# Side-chain swaps in a nanobody against TrbG

The starting design was a 123-residue nanobody with no reliably predicted position on its target, the bacterial conjugal transfer protein TrbG. All structures and outcomes described here were computed, and none was measured in the laboratory.

Target sequence: MRAAPLASGINLPSLNFAYRISGDKVAWRPVRVFDDGRQLFVEFSPSIATGEMPPLFAVGEKGVAELLNYRVDGRFMIVDRLFDRGELRLGAGKAAKKVRIVRDASAARVRP

Starting nanobody: QVQLVESGGGMVQPGGSLRLSCAASGFTFSDYFMHWVRRAPGKGPEWVSTIGLRGPIIYYADSVKGRFTISRDNAKNTLYLQMNSLKPEDTALYYCAKLDEIFSVDPRAFDYWGQGTQVTVSS

The predicted pose of the binder on its target:
């Protein structure tokens, strides 16, 4: 039996996608970052292997990094707080790779 | 091809409970967010709930929070909706739905849904 298309007018939760991703060009670089006003989500490639998700840090105004706890749902990393600046770090010493996540200060939240 | 088949609807008195099921096939079920949508008589579709890939991402419409529980069993390719404390305004045709994106940027983007299962709450 074929499924019917959904009609217009369905209102999904409001999400803010105004994040920029920059830094090292690595295989584990996120494809998208967004938030629902309470939690922040980092979406990785569907090919991300279990255990390959890097540590995530919130970076304060003086550059001080705080290691964040996160949960995992498939290819999604879920952080139970918002931050304006963050950094994913993987590797040791001079070989460490870094990917920065910055909320766009000029962006407005996406609303349905 | 994607197929979604809803079941478990019926007639129930206010305050009653029902558990809906949705059997999915034709796609890798565990790779997609899944949704419940309902359509009351003479009205357009209303989003009810969303569940992420494996567990912790769950959303509910304000009208059903605290009464409905979405869940999934990826081993059985099945989506569930436990509906408790049912009210007459919950009367609708309930569909499970698959979107091609996690959240559609265009609500008119086509996705799949089944033929629906009827829930009727009447005194």
């Amino acid at each position: 039996m074929r499924a019917a298309p959904l009609a217009s007018g369905i209102n999904l939760p409001s999400l803010n996608f105004a994040y920029r991703i920059s830094g090292d060009k690595v295989a584990w670089r996120p494809v998208r970052v967004f938030d629902d006003g309470r939690q922040l989500f980092v979406e990785f490639s569907p090919s991300i292997a279990t255990g390959e998700m890097p540590p995530l840090f919130a970076v304060g105004e003086k550059g001080v990094a705080e290691l964040l706890n996160y949960r995992v749902d498939g290819r999604f990393m879920i952080v139970d707080r918002l931050f304006d600046r963050g950094e994913l770090r993987l590797g040791a010493g001079k070989a460490a790779k870094k990917v920065r996540i910055v909320r766009d200060a000029s962006a407005a939240r996406v609303r349905p | 091809q994607v197929q979604l088949v809803e079941s478990g609807g019926g007639m129930v008195q206010p305050g009653g409970s029902l558990r809906l099921s949705c059997a999915a096939s034709g796609f890798t079920f565990s790779d997609y967010f899944m949704h419940w949508v309902r359509r009351a008589p003479g009205k357009g579709p209303e989003w009810v709930s969303t569940i992420g890939l494996r567990g912790p991402i769950i959303y509910y419409a304000d009208s059903v929070k605290g009464r409905f529980t979405i869940s999934r069993d990826n081993a059985k390719n099945t989506l569930y909706l436990q509906m408790n404390s049912l009210k007459p305004e919950d009367t609708a045709l309930y569909y499970c739905a698959k979107l091609d994106e996690i959240f559609s940027v265009d609500p008119r983007a086509f996705d799949y849904w089944g033929q629906g299962t009827q829930v009727t709450v009447s005194s």

Residues are numbered sequentially along each chain, without an antibody numbering scheme. Every swap was in the nanobody, whose three binding loops are CDR1, CDR2 and CDR3. Each candidate was made from the best design so far and compared with it.

## Candidate 1: G55→H

G55 in CDR2 had no assignable partners, because the starting placement was uncertain. Histidine came out behind in the prediction and was dropped. This candidate could not be placed reliably either, so no contacts explained the result.

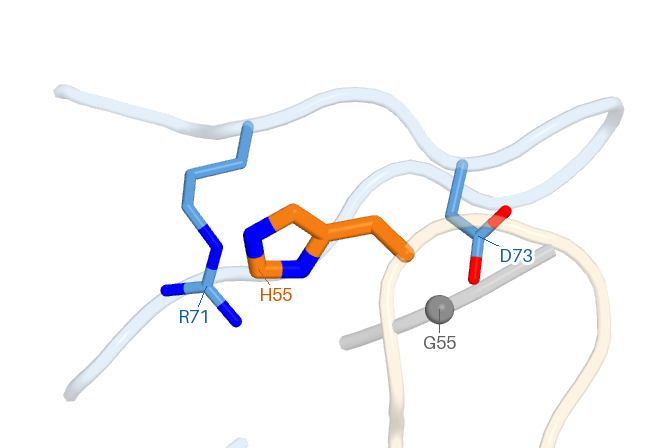
G55→H, with the old residue in gray, the new side chain in orange and target residues R71 and D73 in blue. In every panel, a dashed line is a polar contact in that particular model; a bond that most other predictions lack is treated as absent in the text.

## Candidate 2: D111→N

This swap removed a negative charge from CDR3 at D111, whose partners were likewise unknown. The prediction came out about level, and aspartate stayed. The nanobody still had no settled position.

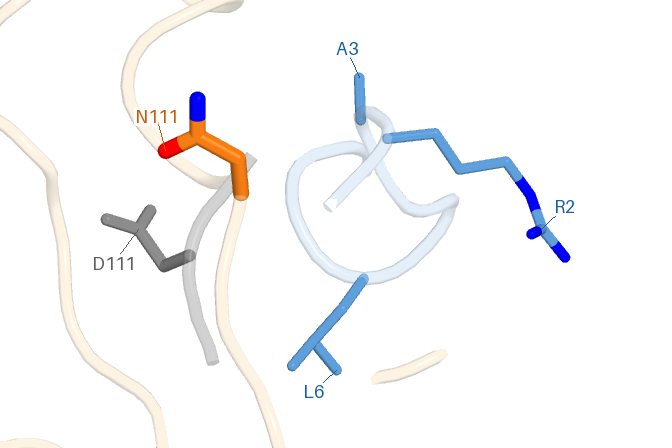
D111→N, shown with target residues R2, A3 and L6.

## Candidate 3: V105→F

V105, another CDR3 residue without dependable contacts, became phenylalanine. The swap was expected to help and was carried forward. The nanobody now took a defined position, with F105 resting against target P13 and L15. The larger ring probably reached a nonpolar patch on this target loop that valine covered poorly.

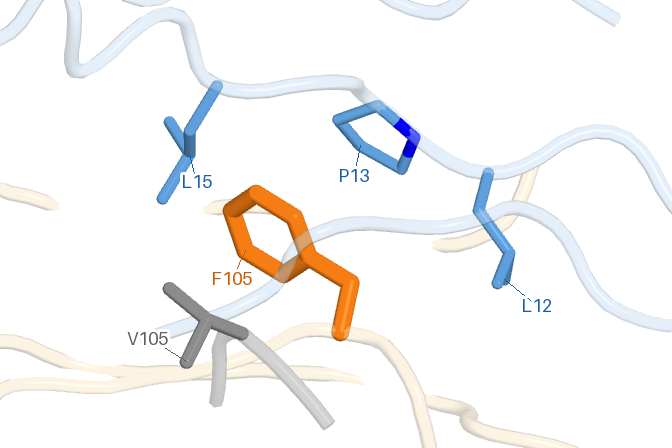
V105→F beside target L12, P13 and L15, with the old binder laid onto the new pose.

## Candidate 4: G55→H and P107→L

In the best design so far, G55 grazed target D73, while P107 in CDR3 lay against target L6. Swapping both came out far behind in the prediction, and neither change was kept. The nanobody lost its defined placement. Crowding near target D73 or loss of proline's stiffness could have been responsible, but the two effects could not be separated.

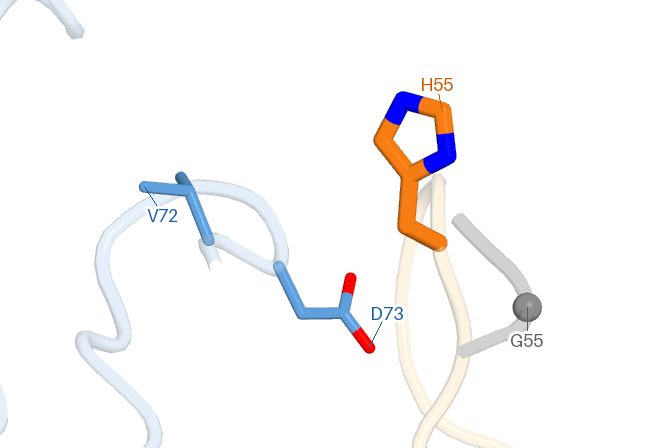
G55→H near target V72 and D73, with the variant laid onto the earlier design's pose.

## Candidate 5: P56→R

P56 in CDR2 sat against D73, on a target strand. Arginine came out ahead in the prediction and joined F105 in the best design so far.

R56 kept that contact, hydrogen-bonded to the backbone of target V72, and used its own backbone to bond with target D73. Nearby, binder R54 replaced binder L53 in leaning on that aspartate. Proline lacks a backbone amide hydrogen, so replacing it plausibly let the loop bond more readily to the strand.

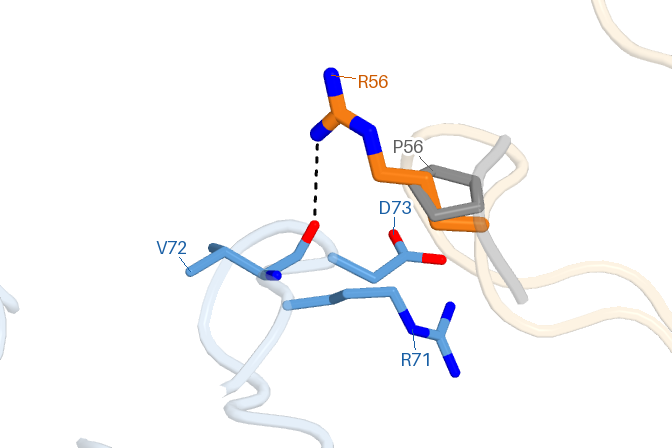
P56→R with target residues R71, V72 and D73.

## Candidate 6: R108→D

R108 in CDR3 rested on target R2, and aspartate reversed its charge. This was expected to hurt, so arginine remained. D108 found no lasting partner. In the nanobody framework, E46 left target I10 and W47 met target N11, while binder L53 reached target G74. A negative charge might seem suited to a neighboring arginine, but aspartate may have been too short to preserve the contact.

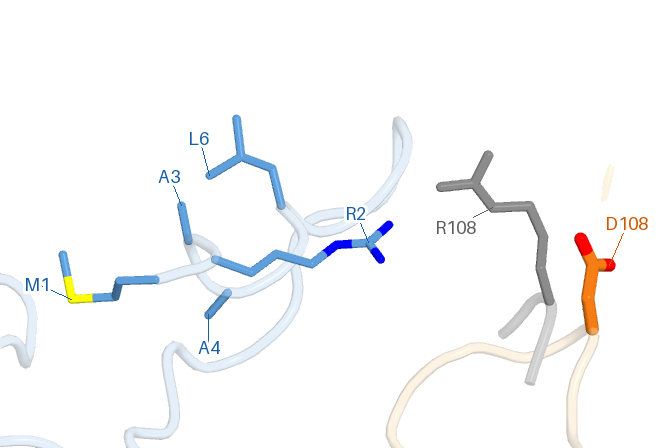
R108→D with target residues M1, R2, A3, A4 and L6.

## Candidate 7: I102→F and R108→K

Both swaps were in CDR3, where I102 touched target F17, F34 and F76, and R108 touched target R2. Together they came out ahead in the prediction, and both were carried forward.

F102 settled against target L15 and F34, and its backbone hydrogen-bonded to target R32. K108 lay on target L6. Binder L53 gained contact with target G74, while binder E46 lost target I10. The ring may have seated CDR3 better, though this comparison alone could credit neither swap.

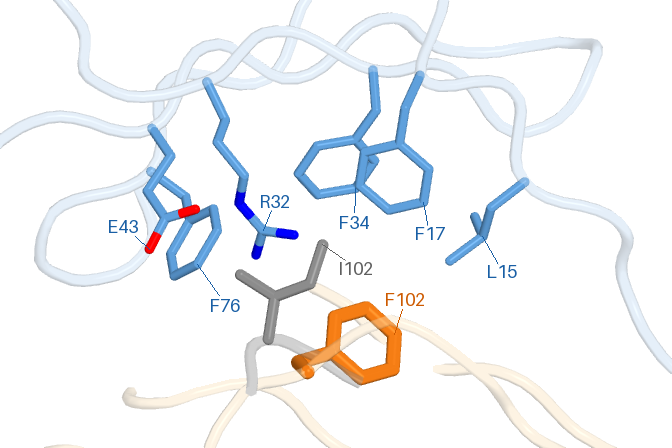
I102→F among target residues L15, F17, R32, F34, E43 and F76.

## Candidate 8: F102→I

F102, with its contacts to target L15, F34 and R32, went back to isoleucine while K108 stayed. The candidate fell far behind in the prediction, and phenylalanine was retained. I102 held no steady contact, and the nanobody shifted. This isolated the ring's value alongside K108: a smaller, branched side chain apparently could not anchor the loop in the same way.

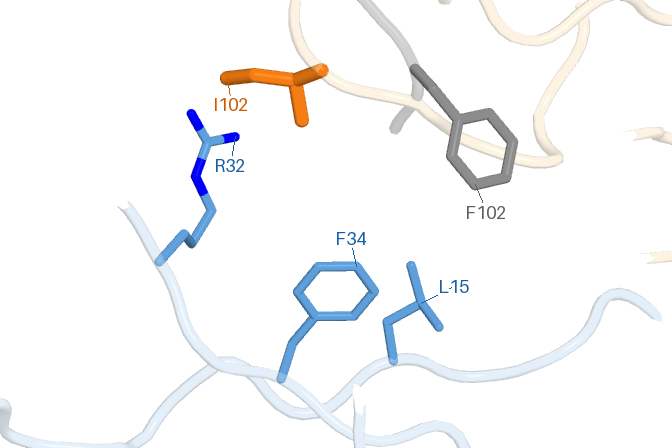
F102→I with target residues L15, R32 and F34.

## Candidate 9: R56→I

R56 lay against target D73 and hydrogen-bonded to both that residue and the backbone of target V72. Isoleucine was expected to help, and it entered the best design so far.

I56 gave up the bond to V72 but kept the backbone bond to D73, and it fitted against target R71, D73 and I78. Covering the target's isoleucine and the carbon stem of its arginine probably outweighed the lost hydrogen bond.

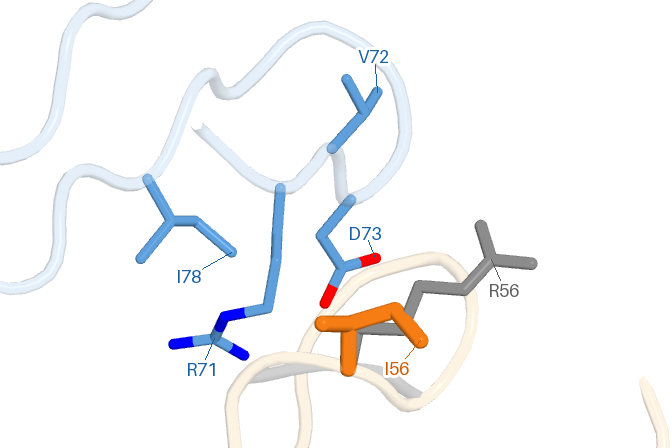
R56→I with target residues R71, V72, D73 and I78.

## Candidate 10: I56→L

I56, spanning target R71, D73 and I78, became its isomer leucine. The prediction put this candidate far behind, so isoleucine stayed. L56 retained the contact and backbone bond with D73 but lost the other partners. The nanobody moved, bringing its Y59 onto target P13. Leucine branches one carbon farther from the backbone, suggesting that shape mattered here beyond simple hydrophobicity.

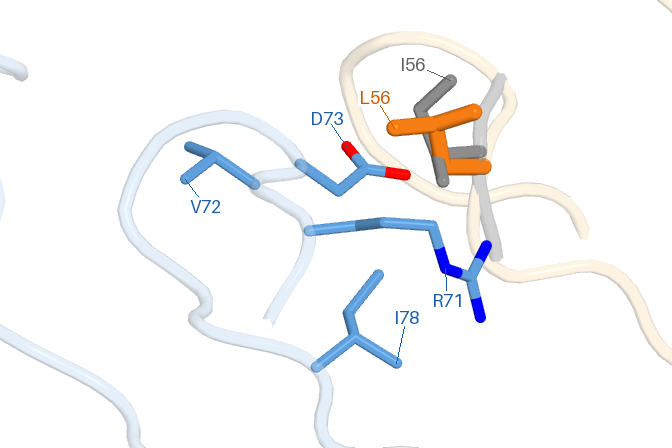
I56→L with target residues R71, V72, D73 and I78.

## Candidate 11: G52→N

G52 in CDR2 made only glancing contact with target D73. Asparagine was expected to hurt greatly and was discarded. No reliable placement remained. Glycine needs little room and permits unusual backbone angles, and the loop may have depended on either property.

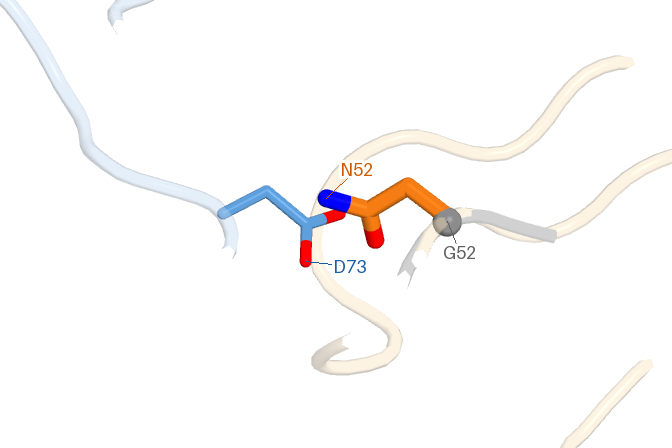
G52→N near target D73, with the variant laid onto the earlier design's pose.

## Candidate 12: G55→H

G55 still brushed target D73 when histidine was tried alone in the best design so far. It came out far behind in the prediction, and glycine stayed.

H55 made no lasting contact, and CDR3 changed too. Binder E101 stopped resting on target R32, and binder F102 lost target L15 and its backbone bond to R32, although binder F103 gained target F34. Every candidate carrying H55 had fallen behind, consistent with a loop that needed glycine's small size or flexibility.

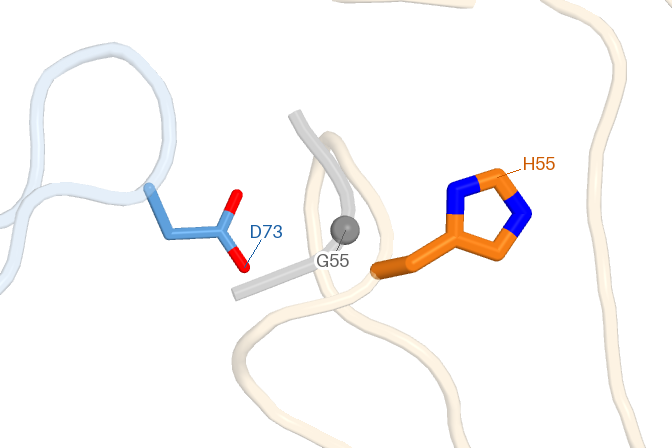
G55→H beside target residue D73.

## Candidate 13: F105→Y

F105 lay on target P13 and L15, and tyrosine added a hydroxyl to its ring. The addition was expected to hurt badly and was not kept.

The nanobody shifted, putting Y105 against target F76. Binder P45, Y59 and W113 met target I10, P13 and P5, respectively, while binder E101 and D106 came away from target R32 and L12. The nonpolar patch probably offered the hydroxyl too little room or no bonding partner.

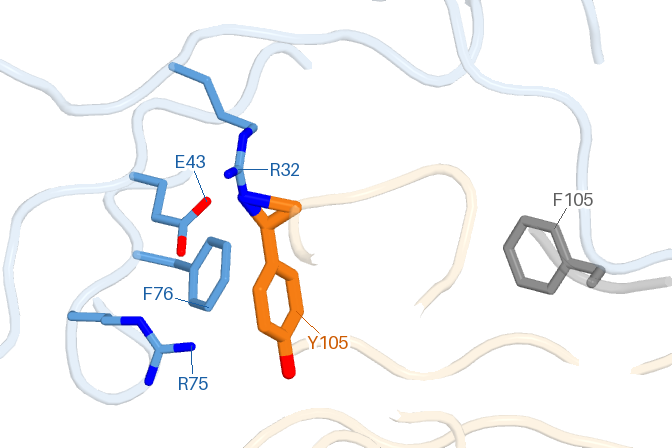
F105→Y with target R32, E43, R75 and F76, the old binder laid onto the new pose.

## Candidate 14: E101→L

E101 in CDR3 lay along target R32 and formed a salt bridge with it, pairing opposite charges. Leucine came out behind in the prediction, leaving glutamate in place. L101 only skimmed the arginine, and binder F102 lost its backbone bond there. The charge pair may therefore also have positioned target R32 for that neighboring bond.

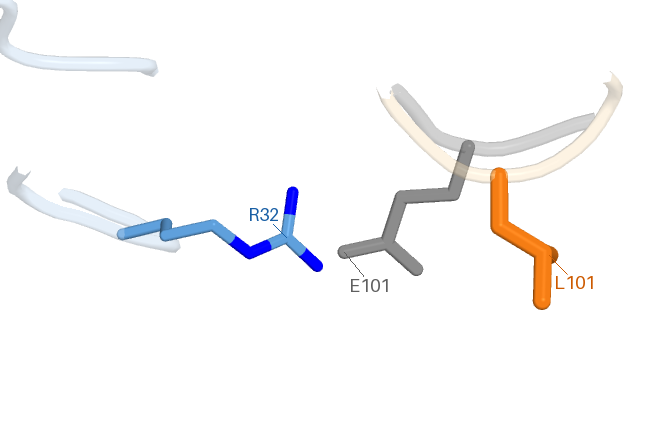
E101→L beside target residue R32.

## Candidate 15: E101→A

The same glutamate, paired with target R32, was cut down to alanine. This candidate landed far behind in the prediction and was set aside. A101 had no steady partner, and the nanobody moved. Binder F102 lost target L15 and its bond to R32, while binder F103 picked up target F34. Alanine's larger setback compared with leucine suggested that reach mattered as well as charge.

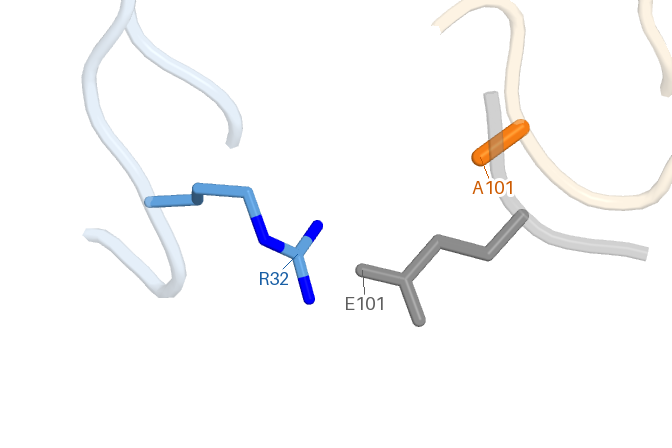
E101→A beside target residue R32.

## Candidate 16: I57→M

I57 in CDR2 nestled among target F41, D73, F76 and I78, with a backbone bond to D73. Methionine was expected to hurt severely, so isoleucine remained.

M57 kept all the same partners, so local contacts did not explain the outcome. Farther away, binder E101 came off target R32, binder F102 lost target L15 and its R32 bond, and binder F103 gained target L15 and F34. The longer, more flexible side chain may have altered how the two loops sat together.

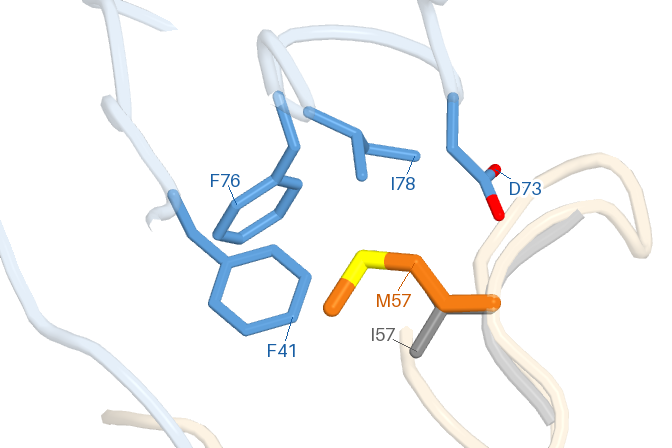
I57→M among target residues F41, D73, F76 and I78.

## Candidate 17: F33→V

F33 in CDR1 rested against target F76. Valine came out far behind in the prediction and was not carried forward. V33 scarcely reached that ring, and the nanobody shifted. Binder P107 gained target L12, but binder E101 no longer lay on target R32, and binder F102 lost target L15 and its R32 bond. The contact between aromatic rings probably braced the wider interface.

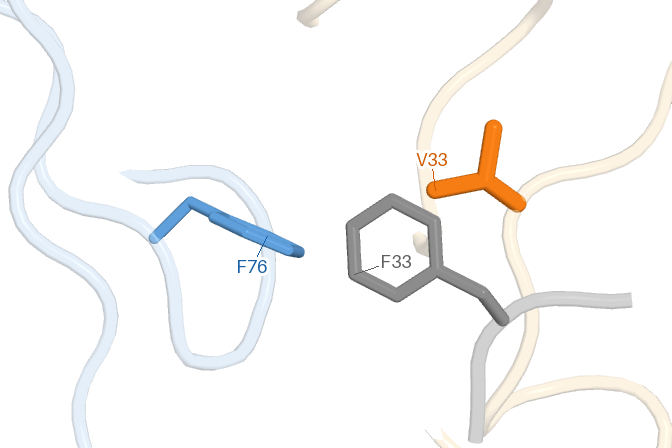
F33→V beside target residue F76.

## The final design: P56→I, I102→F, V105→F and R108→K

Candidate 9 was the best overall. It came out far ahead of the start in the prediction, with a confidently modelled interface.

Final nanobody: QVQLVESGGGMVQPGGSLRLSCAASGFTFSDYFMHWVRRAPGKGPEWVSTIGLRGIIIYYADSVKGRFTISRDNAKNTLYLQMNSLKPEDTALYYCAKLDEFFSFDPKAFDYWGQGTQVTVSS

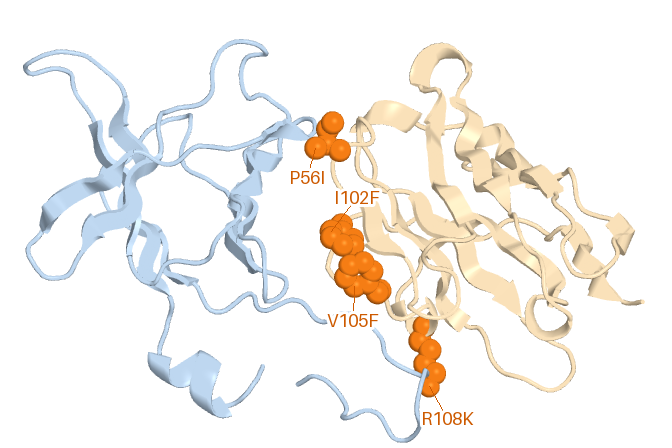
The whole final complex, with the target in pale blue, the binder in pale orange and side chains that differ from the start as orange spheres.

## What TrbG wants from a binder

In CDR2, the predictions favored backbone hydrogen bonds from L53, R54, I56 and I57 to target D73. They preferred isoleucine at binder positions 56 and 57, covering the strand surface around target I78, and glycine at 52 and 55.

In CDR3, they favored phenylalanine at 102, against target L15 and F34, and at 105, against target P13 and L15. Glutamate at 101 supplied the charge and reach to pair with target R32. Lysine at 108 was carried along, but its own contribution was never isolated.

In CDR1, they favored an aromatic F33 against target F76. Binder D31, W47, Y59, F103 and D106 also contacted the target in the model, though none was varied.

The predictions argued against replacing either CDR2 glycine with a bulkier residue, shrinking binder positions 33 or 102, removing the charge at 101, or placing aspartate at 108. They also warned against trusting chemical resemblance: leucine at 56, methionine at 57 and tyrosine at 105 were all conservative swaps, and each was expected to hurt greatly.